How do you grip a protein surface where oily side chains lie between positively charged lysines? Burying hydrocarbon is favorable, but taking water away from a charge is costly unless a polar partner replaces it. That is the problem posed by this site on a DUF2922 domain-containing protein from Acetobacterium.

Target sequence: MAANTILQLTFKRSDLKTTTMSITNPKPGLTVDAVNTAMAGIIAKNIFAPDGMDLISKAKAELVVTDTTSFSMS

The binder is an antibody Fv with a heavy chain (HC) and a light chain (LC).

Starting design: VH: EVKLLESGGGLVQPGGSLKLSCAASGFSIDDEIMNWVRQAPGKGLEWIGEIDPLINWINYTPSLKDKFIISRDNAKNTLYLQMIKVRSEDTALYYCVRERPESFDFDSWGQGTLVTVSA VL: QAVVTQESALTTSPGETVTLTCRSSTGASAGRYLVNWVQEKPDHLFTGLIGGKLNRIPGVPARFSGSLIGDKAALTITGAQTEDEAIYFCALESLDFTVFGGGTKLTVL

The predicted pose of the binder on its target:
């Protein structure tokens, strides 16, 4: 049985729409504080983006775990 | 004293693979943005990619992302660069570089490890 | 992907002020990037000079300063010294990638 883990970070943009970044193989044992700090850092760094569509706030963060169970067919 | 020591370079045939190491001391790689940069003979610097310290967000130069895998082992305080299906143009000195997350300073550079891809 | 352009070579004299520049090929102002400046001396010795917020990295001599001039990033050496003869790279960093310029060879005669 294999599990895949993806960290999805959703931000509000300056045009008031949202965008989601997906991080595969995220750090194990993530805390709310680590995720909050990482998202704040992304927002801070993104204000230097060349396209002008800046991230302005955190919307949500989700840790998505997918577990696959296979059935043998006869 | 902050030190970065790359190793694992050497002679490799085209199509082969190689895993480079960067042993860090004087700081924890779990606290810093870590980067790989290379310099081909007689050329300038080319940024390969980075790994963030908090969530393991990994980014690569778009044209290189299928050629390299960045990883780290926090217990060994060591950063890695896996090279995949190398070609002659991958011949270069490979550096690991510390980037401070507070002000994004590329403040510490290793001495580099030489990878030579023989035809 | 952007190309980062620097002067290929500049010559100065001891005691003179010299300014190296760095710009993006996309036409975007360098102020839209985090800009680092790095010095390369012989035997591939790399030293960070200016960090991403135009800050002088601790331990770097006060004669080095980073700034923005128009749409370009600039490294100014105020009172150049003979040991400043080196190759200088700028790096423009965005959220998910970094690009180095081709480097400027500074000769101090």

Every structure and binding effect described here is a computational prediction rather than a measurement. Numbering runs sequentially along each chain, with no antibody scheme. Binder residues carry HC or LC, and unlabelled residues belong to the target.

At the start, HC Leu54, HC Ile55 and HC Trp57 in CDR-H2 cover a largely nonpolar patch that includes Ile23, Ala38 and Ile42. HC Asp30 forms a salt bridge with Lys27, as LC Glu93 does with Lys45. Each round applies script-chosen substitutions to the best design so far, the current lead.

Round 1. Does combining HC I55Y, LC L34T and LC S94D improve predicted affinity?

Result: No, predicted affinity drops sharply. In the starting design, HC Ile55 nestles against Leu7, Ile23, Leu30 and Ala38, LC Leu34 rests on Lys45 and Phe48, and LC Ser94 grazes Lys45. The variant has no reliable modelled placement. Tyrosine may fit poorly where isoleucine sat, but any of the substitutions could contribute.

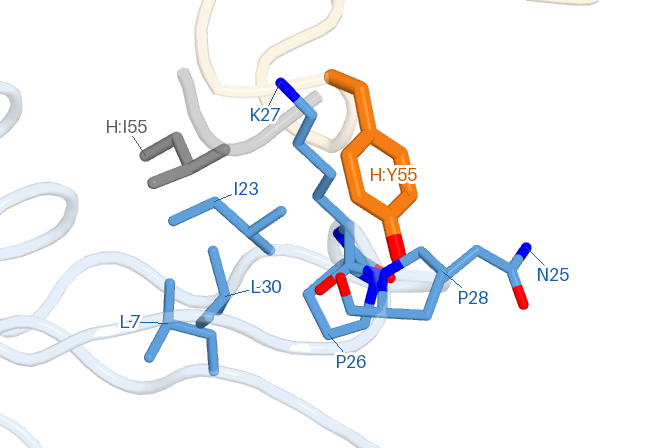
HC I55Y overlaid on the earlier pose near Leu7, Ile23 and Leu30, with the old side chain gray, the new one orange and target residues blue. In every panel, a dashed line is a polar contact in that particular model; the text counts only contacts that most of the models share.

Round 2. Could HC P53G with LC G31A cost the binder some of its modelled grip?

Result: No, the predicted grip tightens, and this becomes the current lead. HC Gly53 keeps the backbone hydrogen bond to Lys27, while LC Ala31 gives up a glancing touch on Phe48. The backbones of HC Asp30 and HC Leu54 gain hydrogen bonds to Lys27 as HC Ile55 loses its own. Replacing rigid proline may let CDR-H2 settle differently, though its effect is not isolated.

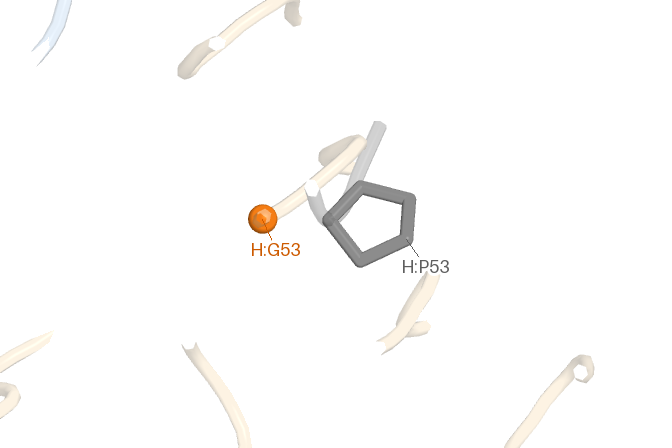
A close-up of HC P53G.

Round 3. Might a variant with HC D30Y, HC F104W and LC R32N be expected to bind more poorly?

Result: Yes, poorer binding is expected. The substitutions remove the charges that pair HC Asp30 with Lys27 and LC Arg32 with Asp54. They also enlarge HC Phe104, a CDR-H3 residue lying against Gly41, Ala44 and Lys45. Lost salt bridges and crowding are plausible causes, but no trustworthy pose is available to check.

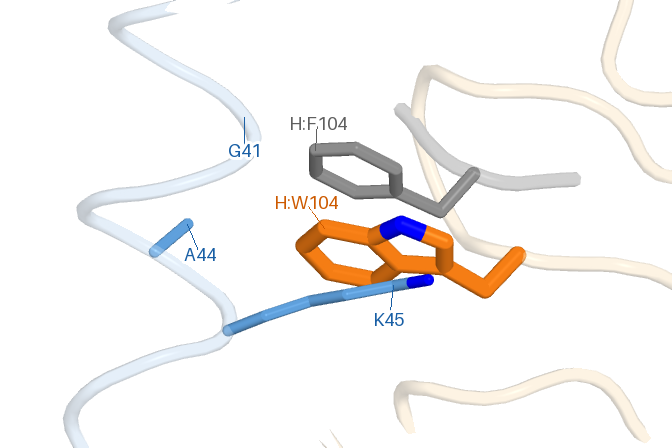
HC F104W beside Gly41, Ala44 and Lys45.

Round 4. Is the LC R32N, LC L34W and LC L95E variant predicted to bind worse than the current lead?

Result: Yes, it is predicted to be far worse. In the lead, LC Arg32 pairs with Asp54, LC Leu34 leans on Lys45, and LC Leu95 in CDR-L3 meets Ile42. Putting a carboxylate beside that oily isoleucine could be costly, although the variant's placement is too uncertain to assign blame.

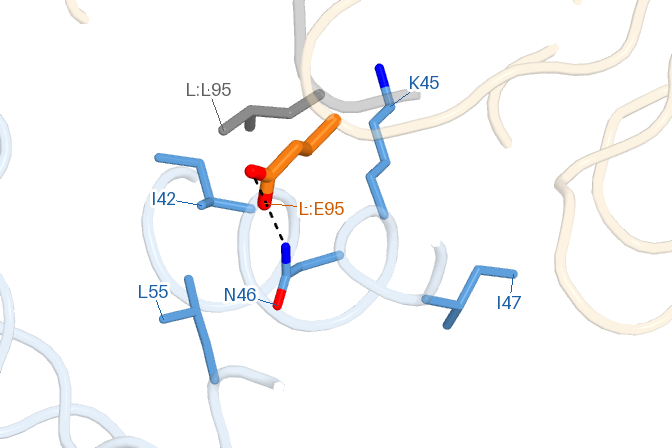
LC L95E with Ile42, Lys45, Asn46 and Ile47.

Round 5. What is the verdict on HC W57M plus HC F104L: a help, a hindrance, or neither for predicted binding?

Result: A predicted help, and both carry forward. HC Met57 keeps tryptophan's contacts with Ile23 and Ile42 but leaves Met21. HC Leu104 stays on Lys45 and releases Gly41 and Ala44, the latter now met by LC Leu34. Smaller nonpolar side chains may seat more comfortably here, but the contacts alone do not explain the gain.

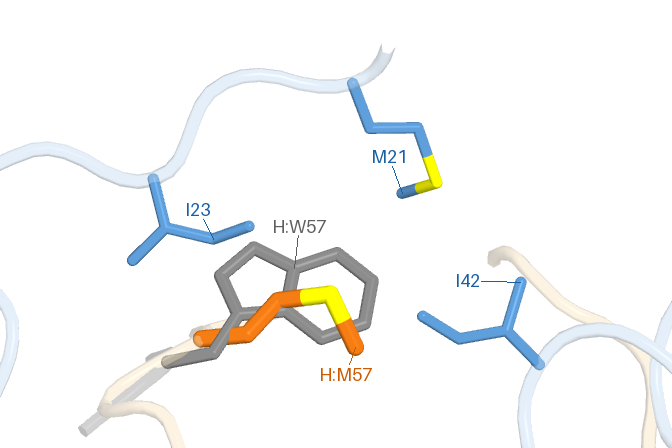
HC W57M beside Met21, Ile23 and Ile42.

Round 6. Do HC L54F and LC L34T together raise computed affinity?

Result: No, computed affinity falls. HC Leu54 lies along a target helix at Ala34, Thr37 and Ala38, and phenylalanine misses Ala38. In CDR-L1, the shorter, more polar LC Thr34 loses leucine's hold on Ala44 and Lys45. HC Asp30 also loses some contact with Lys27. Gains at HC Ile55 and HC Asn56 apparently fail to compensate.

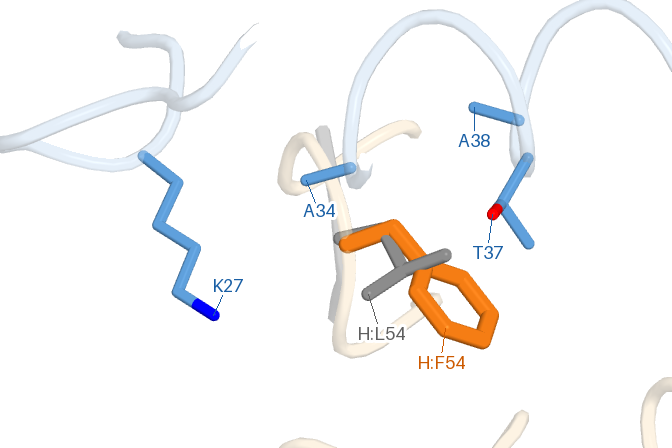
HC L54F with Lys27, Ala34, Thr37 and Ala38.

Round 7. Could HC S28T with HC N56G loosen the modelled grip?

Result: No, the predicted grip stays about as before, and the lead is unchanged. HC position 28 has no lasting target contact with either side chain. HC Gly56 gives up asparagine's hydrogen bond to the Asn25 backbone, while HC Ile55 regains its backbone bond with Lys27 and its contact with Leu30. The changes may simply cancel.

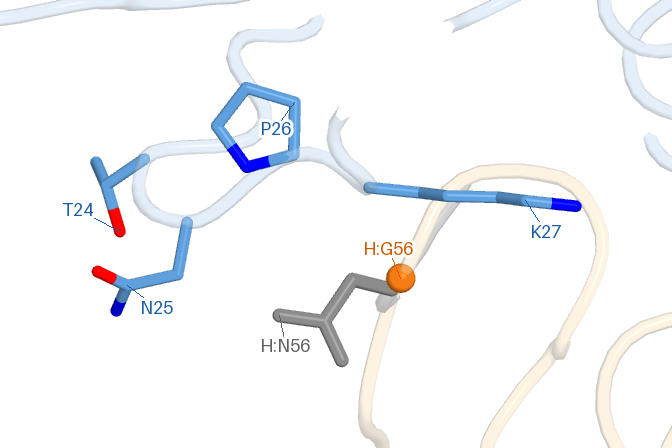
HC N56G near Thr24, Asn25, Pro26 and Lys27.

Round 8. Should we expect poorer binding from HC D30H, HC G53P and HC L54F?

Result: Yes, much poorer binding is expected. Histidine replaces the acid paired with Lys27, proline returns to a spot where glycine now only brushes that lysine, and phenylalanine again replaces the leucine on the helix. No dependable pose emerges, so it is only an inference that charge, loop shape and packing suffer together.

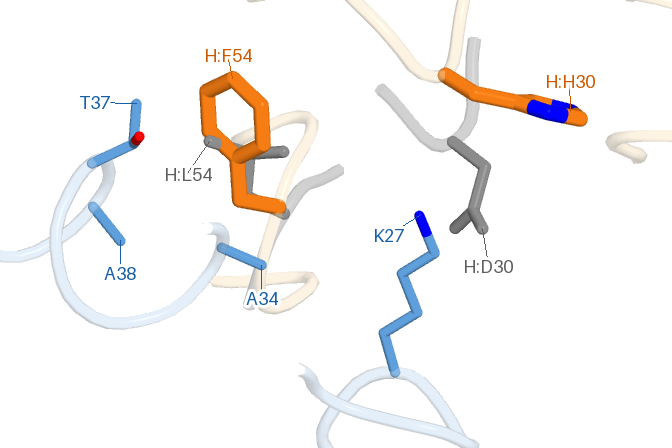
HC L54F and HC D30H with Lys27, Ala34, Thr37 and Ala38.

Round 9. Is the HC I33L and LC E93I variant a weaker predicted binder than the current lead?

Result: No, it is predicted to be roughly equivalent, and it is not kept. HC position 33 skims Lys45 either way. LC Ile93 exchanges glutamate's salt bridge for packing against the same lysine. Lysine has a hydrocarbon stem beneath its charged tip, which may make that a fair trade.

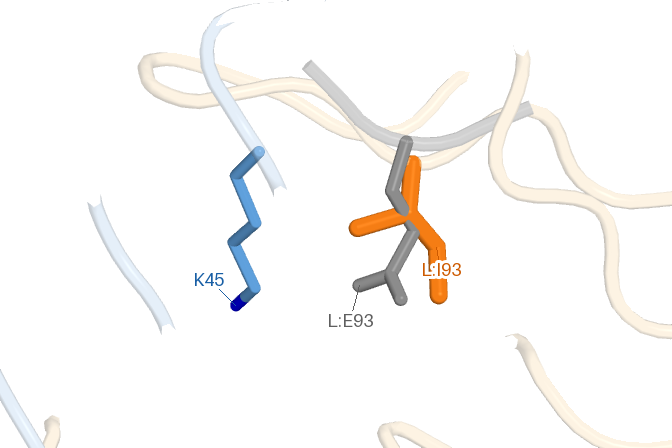
LC E93I beside Lys45.

Round 10. Are HC N56H and LC A28M a help, a hindrance, or neither for modelled binding?

Result: Neither, really, according to the prediction, so the lead stands. HC His56 preserves the hydrogen bond to the Asn25 backbone and adds contact with Pro26. LC Met28 reaches Phe48, where alanine had no consistent contact. The extra touching brings no clear benefit, and the contacts do not say why.

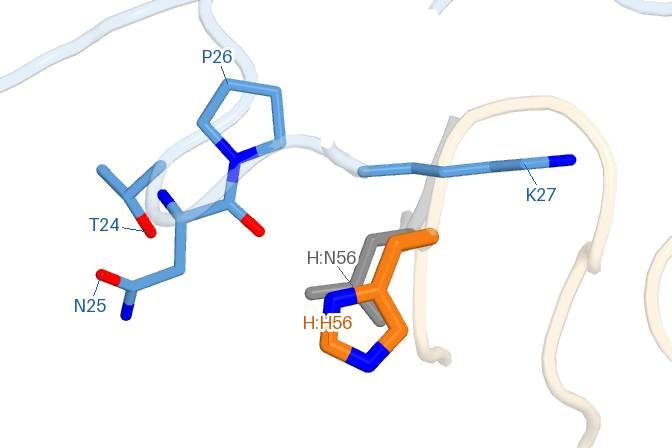
HC N56H near Asn25 and Pro26.

Round 11. Does HC D52I with LC L34I improve predicted affinity?

Result: No, predicted affinity drops. Locally, little changes: HC position 52 still just grazes Ala38, and LC Ile34 meets Ala44 and Lys45 as leucine did. Elsewhere, HC Leu54 loses Ala38 and HC Met57 loses Ile42. Isoleucine branches close to the backbone, so either substitution might nudge CDR-H2 off its nonpolar footing.

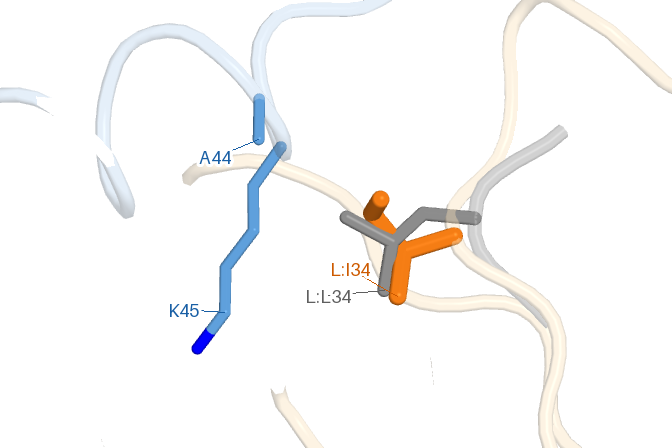
LC L34I beside Ala44 and Lys45.

Round 12. Could HC D30G, HC E99G and LC S94N cost the binder some computed grip?

Result: Yes, the computed grip loosens. HC Gly30 keeps a backbone hydrogen bond to Lys27 but loses the salt bridge, and HC Gly99 in CDR-H3 loses the bridge to Lys45. LC position 94 stays marginal, while packing on Thr37 and Ala38 thins. Taking an acidic partner from each lysine is a likely explanation.

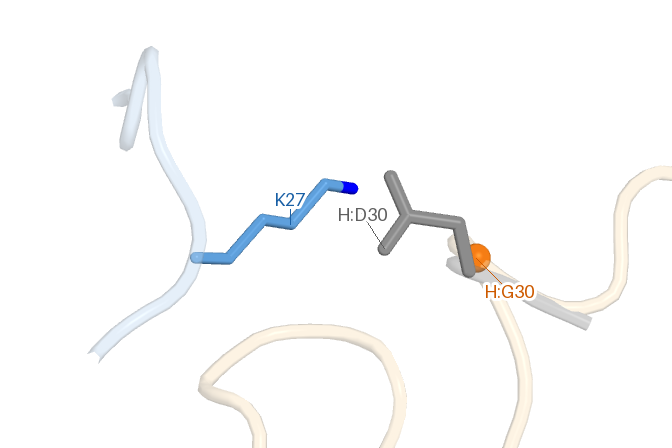
HC D30G beside Lys27.

Round 13. Might HC L54E with LC G27R be expected to bind more poorly?

Result: Yes, far poorer binding is expected. HC Glu54 forms a salt bridge and a backbone hydrogen bond with Lys27 and still touches Ala34, but it abandons Thr37 and Ala38. HC Asp31 also pairs with Lys27, and HC Pro101 leaves Thr37. LC position 27 has no stable contact before or after. Added charge pairing seems unable to replace nonpolar cover on the helix.

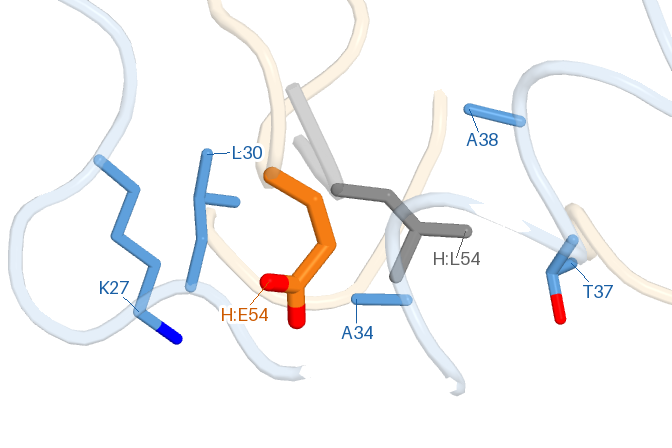
HC L54E with Lys27, Ala34, Thr37 and Ala38.

Round 14. How do HC D52N, HC N56G and LC E93D rate for predicted binding: help, hindrance, or neither?

Result: A predicted help, and the variant becomes the current lead. HC Asn52 remains at the fringe of Ala38. HC Gly56 drops the bond to Asn25 as HC Ile55 recovers its Lys27 backbone bond and Leu30 contact. The shorter LC Asp93 keeps the Lys45 salt bridge and also presses against that residue. Since HC N56G was part of a neutral pair in round 7, the gain may depend on its new companions.

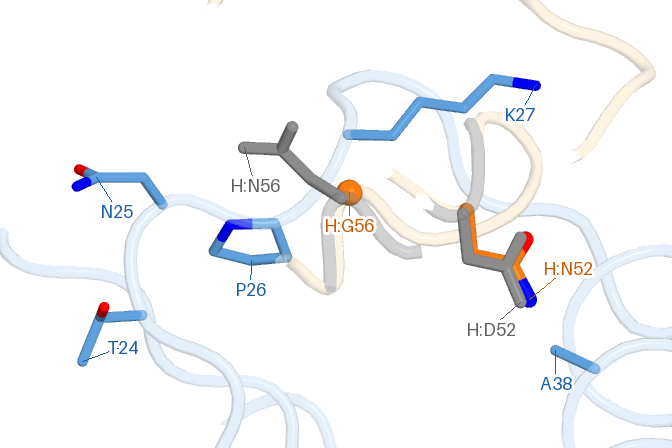
HC N56G and HC D52N with Asn25, Lys27 and Ala38.

Round 15. Do HC L54M and LC D93S increase modelled affinity?

Result: No, modelled affinity declines. HC Met54 holds Thr37 and Ala38 but loses Ala34. LC Ser93 scarcely reaches Lys45, offering neither aspartate's charge nor the packing that isoleucine supplied. The HC Asp30 salt bridge to Lys27 also disappears, and a new contact between LC Leu95 and Asn46 does not appear to offset these losses.

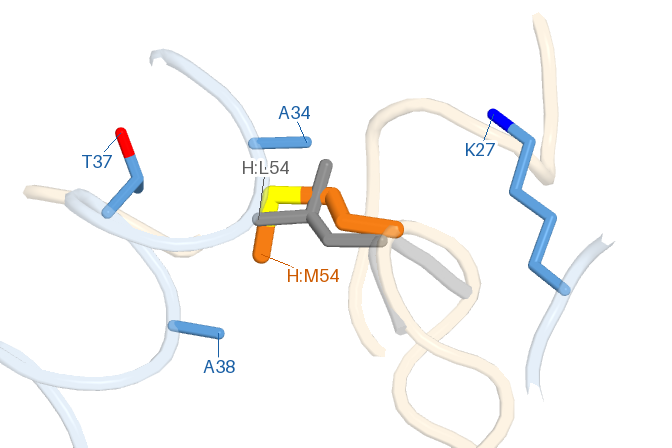
HC L54M with Lys27, Ala34, Thr37 and Ala38.

Round 16. Is the HC I55S, HC G56D and HC L104Y variant predicted to bind worse than the current lead?

Result: Yes, it is predicted to be far worse. In the lead, HC Ile55 sits among Leu7, Ile23, Leu30, Val35 and Ala38, an oily cluster that small, polar serine would cover poorly. The variant also adds charge at lightly engaged HC Gly56 and bulk where HC Leu104 meets Lys45. It cannot be placed with confidence, so the causes remain entangled.

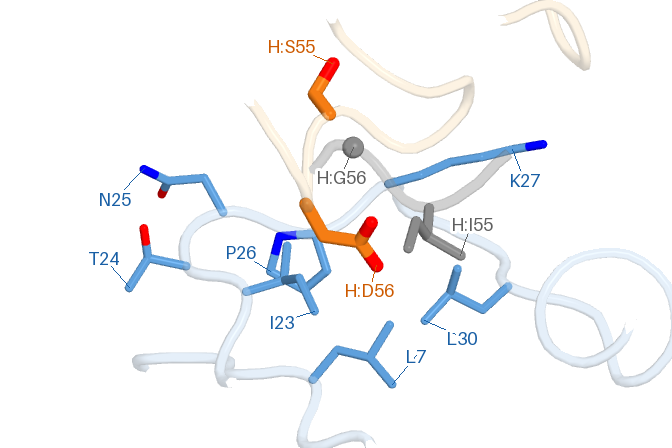
HC I55S and HC G56D overlaid on the earlier pose near Leu7, Ile23, Asn25 and Leu30.

The best design overall comes from round 14. It carries HC D52N, HC P53G, HC N56G, HC W57M, HC F104L, LC G31A and LC E93D. It is predicted to bind far better than the start, with moderate confidence in the modelled interface.

Final design: VH: EVKLLESGGGLVQPGGSLKLSCAASGFSIDDEIMNWVRQAPGKGLEWIGEINGLIGMINYTPSLKDKFIISRDNAKNTLYLQMIKVRSEDTALYYCVRERPESLDFDSWGQGTLVTVSA VL: QAVVTQESALTTSPGETVTLTCRSSTGASAARYLVNWVQEKPDHLFTGLIGGKLNRIPGVPARFSGSLIGDKAALTITGAQTEDEAIYFCALDSLDFTVFGGGTKLTVL

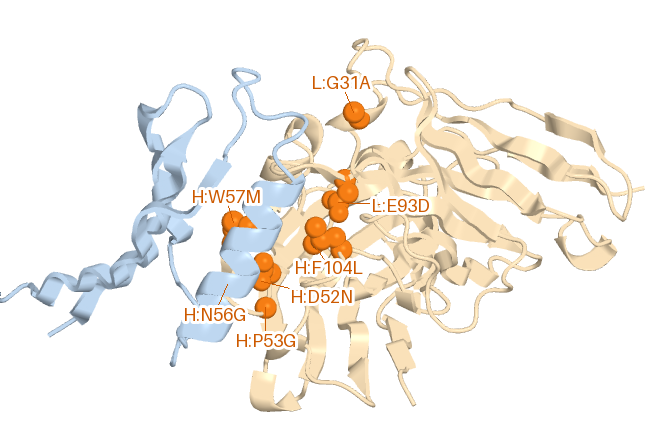
The final complex, with the target pale blue, the binder pale orange and side chains that differ from the start as orange spheres.

So what does this target want? Every round changes several residues, so advice on single positions is inference. The predictions favor medium-sized nonpolar side chains: HC Leu54 on the helix, HC Ile55 in the oily cluster, HC Met57 and LC Leu95 on Ile42, and HC Leu104 and LC Leu34 against Lys45. Glycines at HC 53 and HC 56 may help CDR-H2 settle into place.

They also favor partners for the lysines: HC Asp30 for Lys27, and HC Glu50, HC Glu99 and LC Asp93 for Lys45, although nonpolar packing appears tolerable at LC 93. LC Arg32 supplies the opposite charge for Asp54. The predictions argue against stripping away these charged partners, putting bulky aromatics at the packing positions, or introducing polar or acidic side chains where leucine and isoleucine cover the target.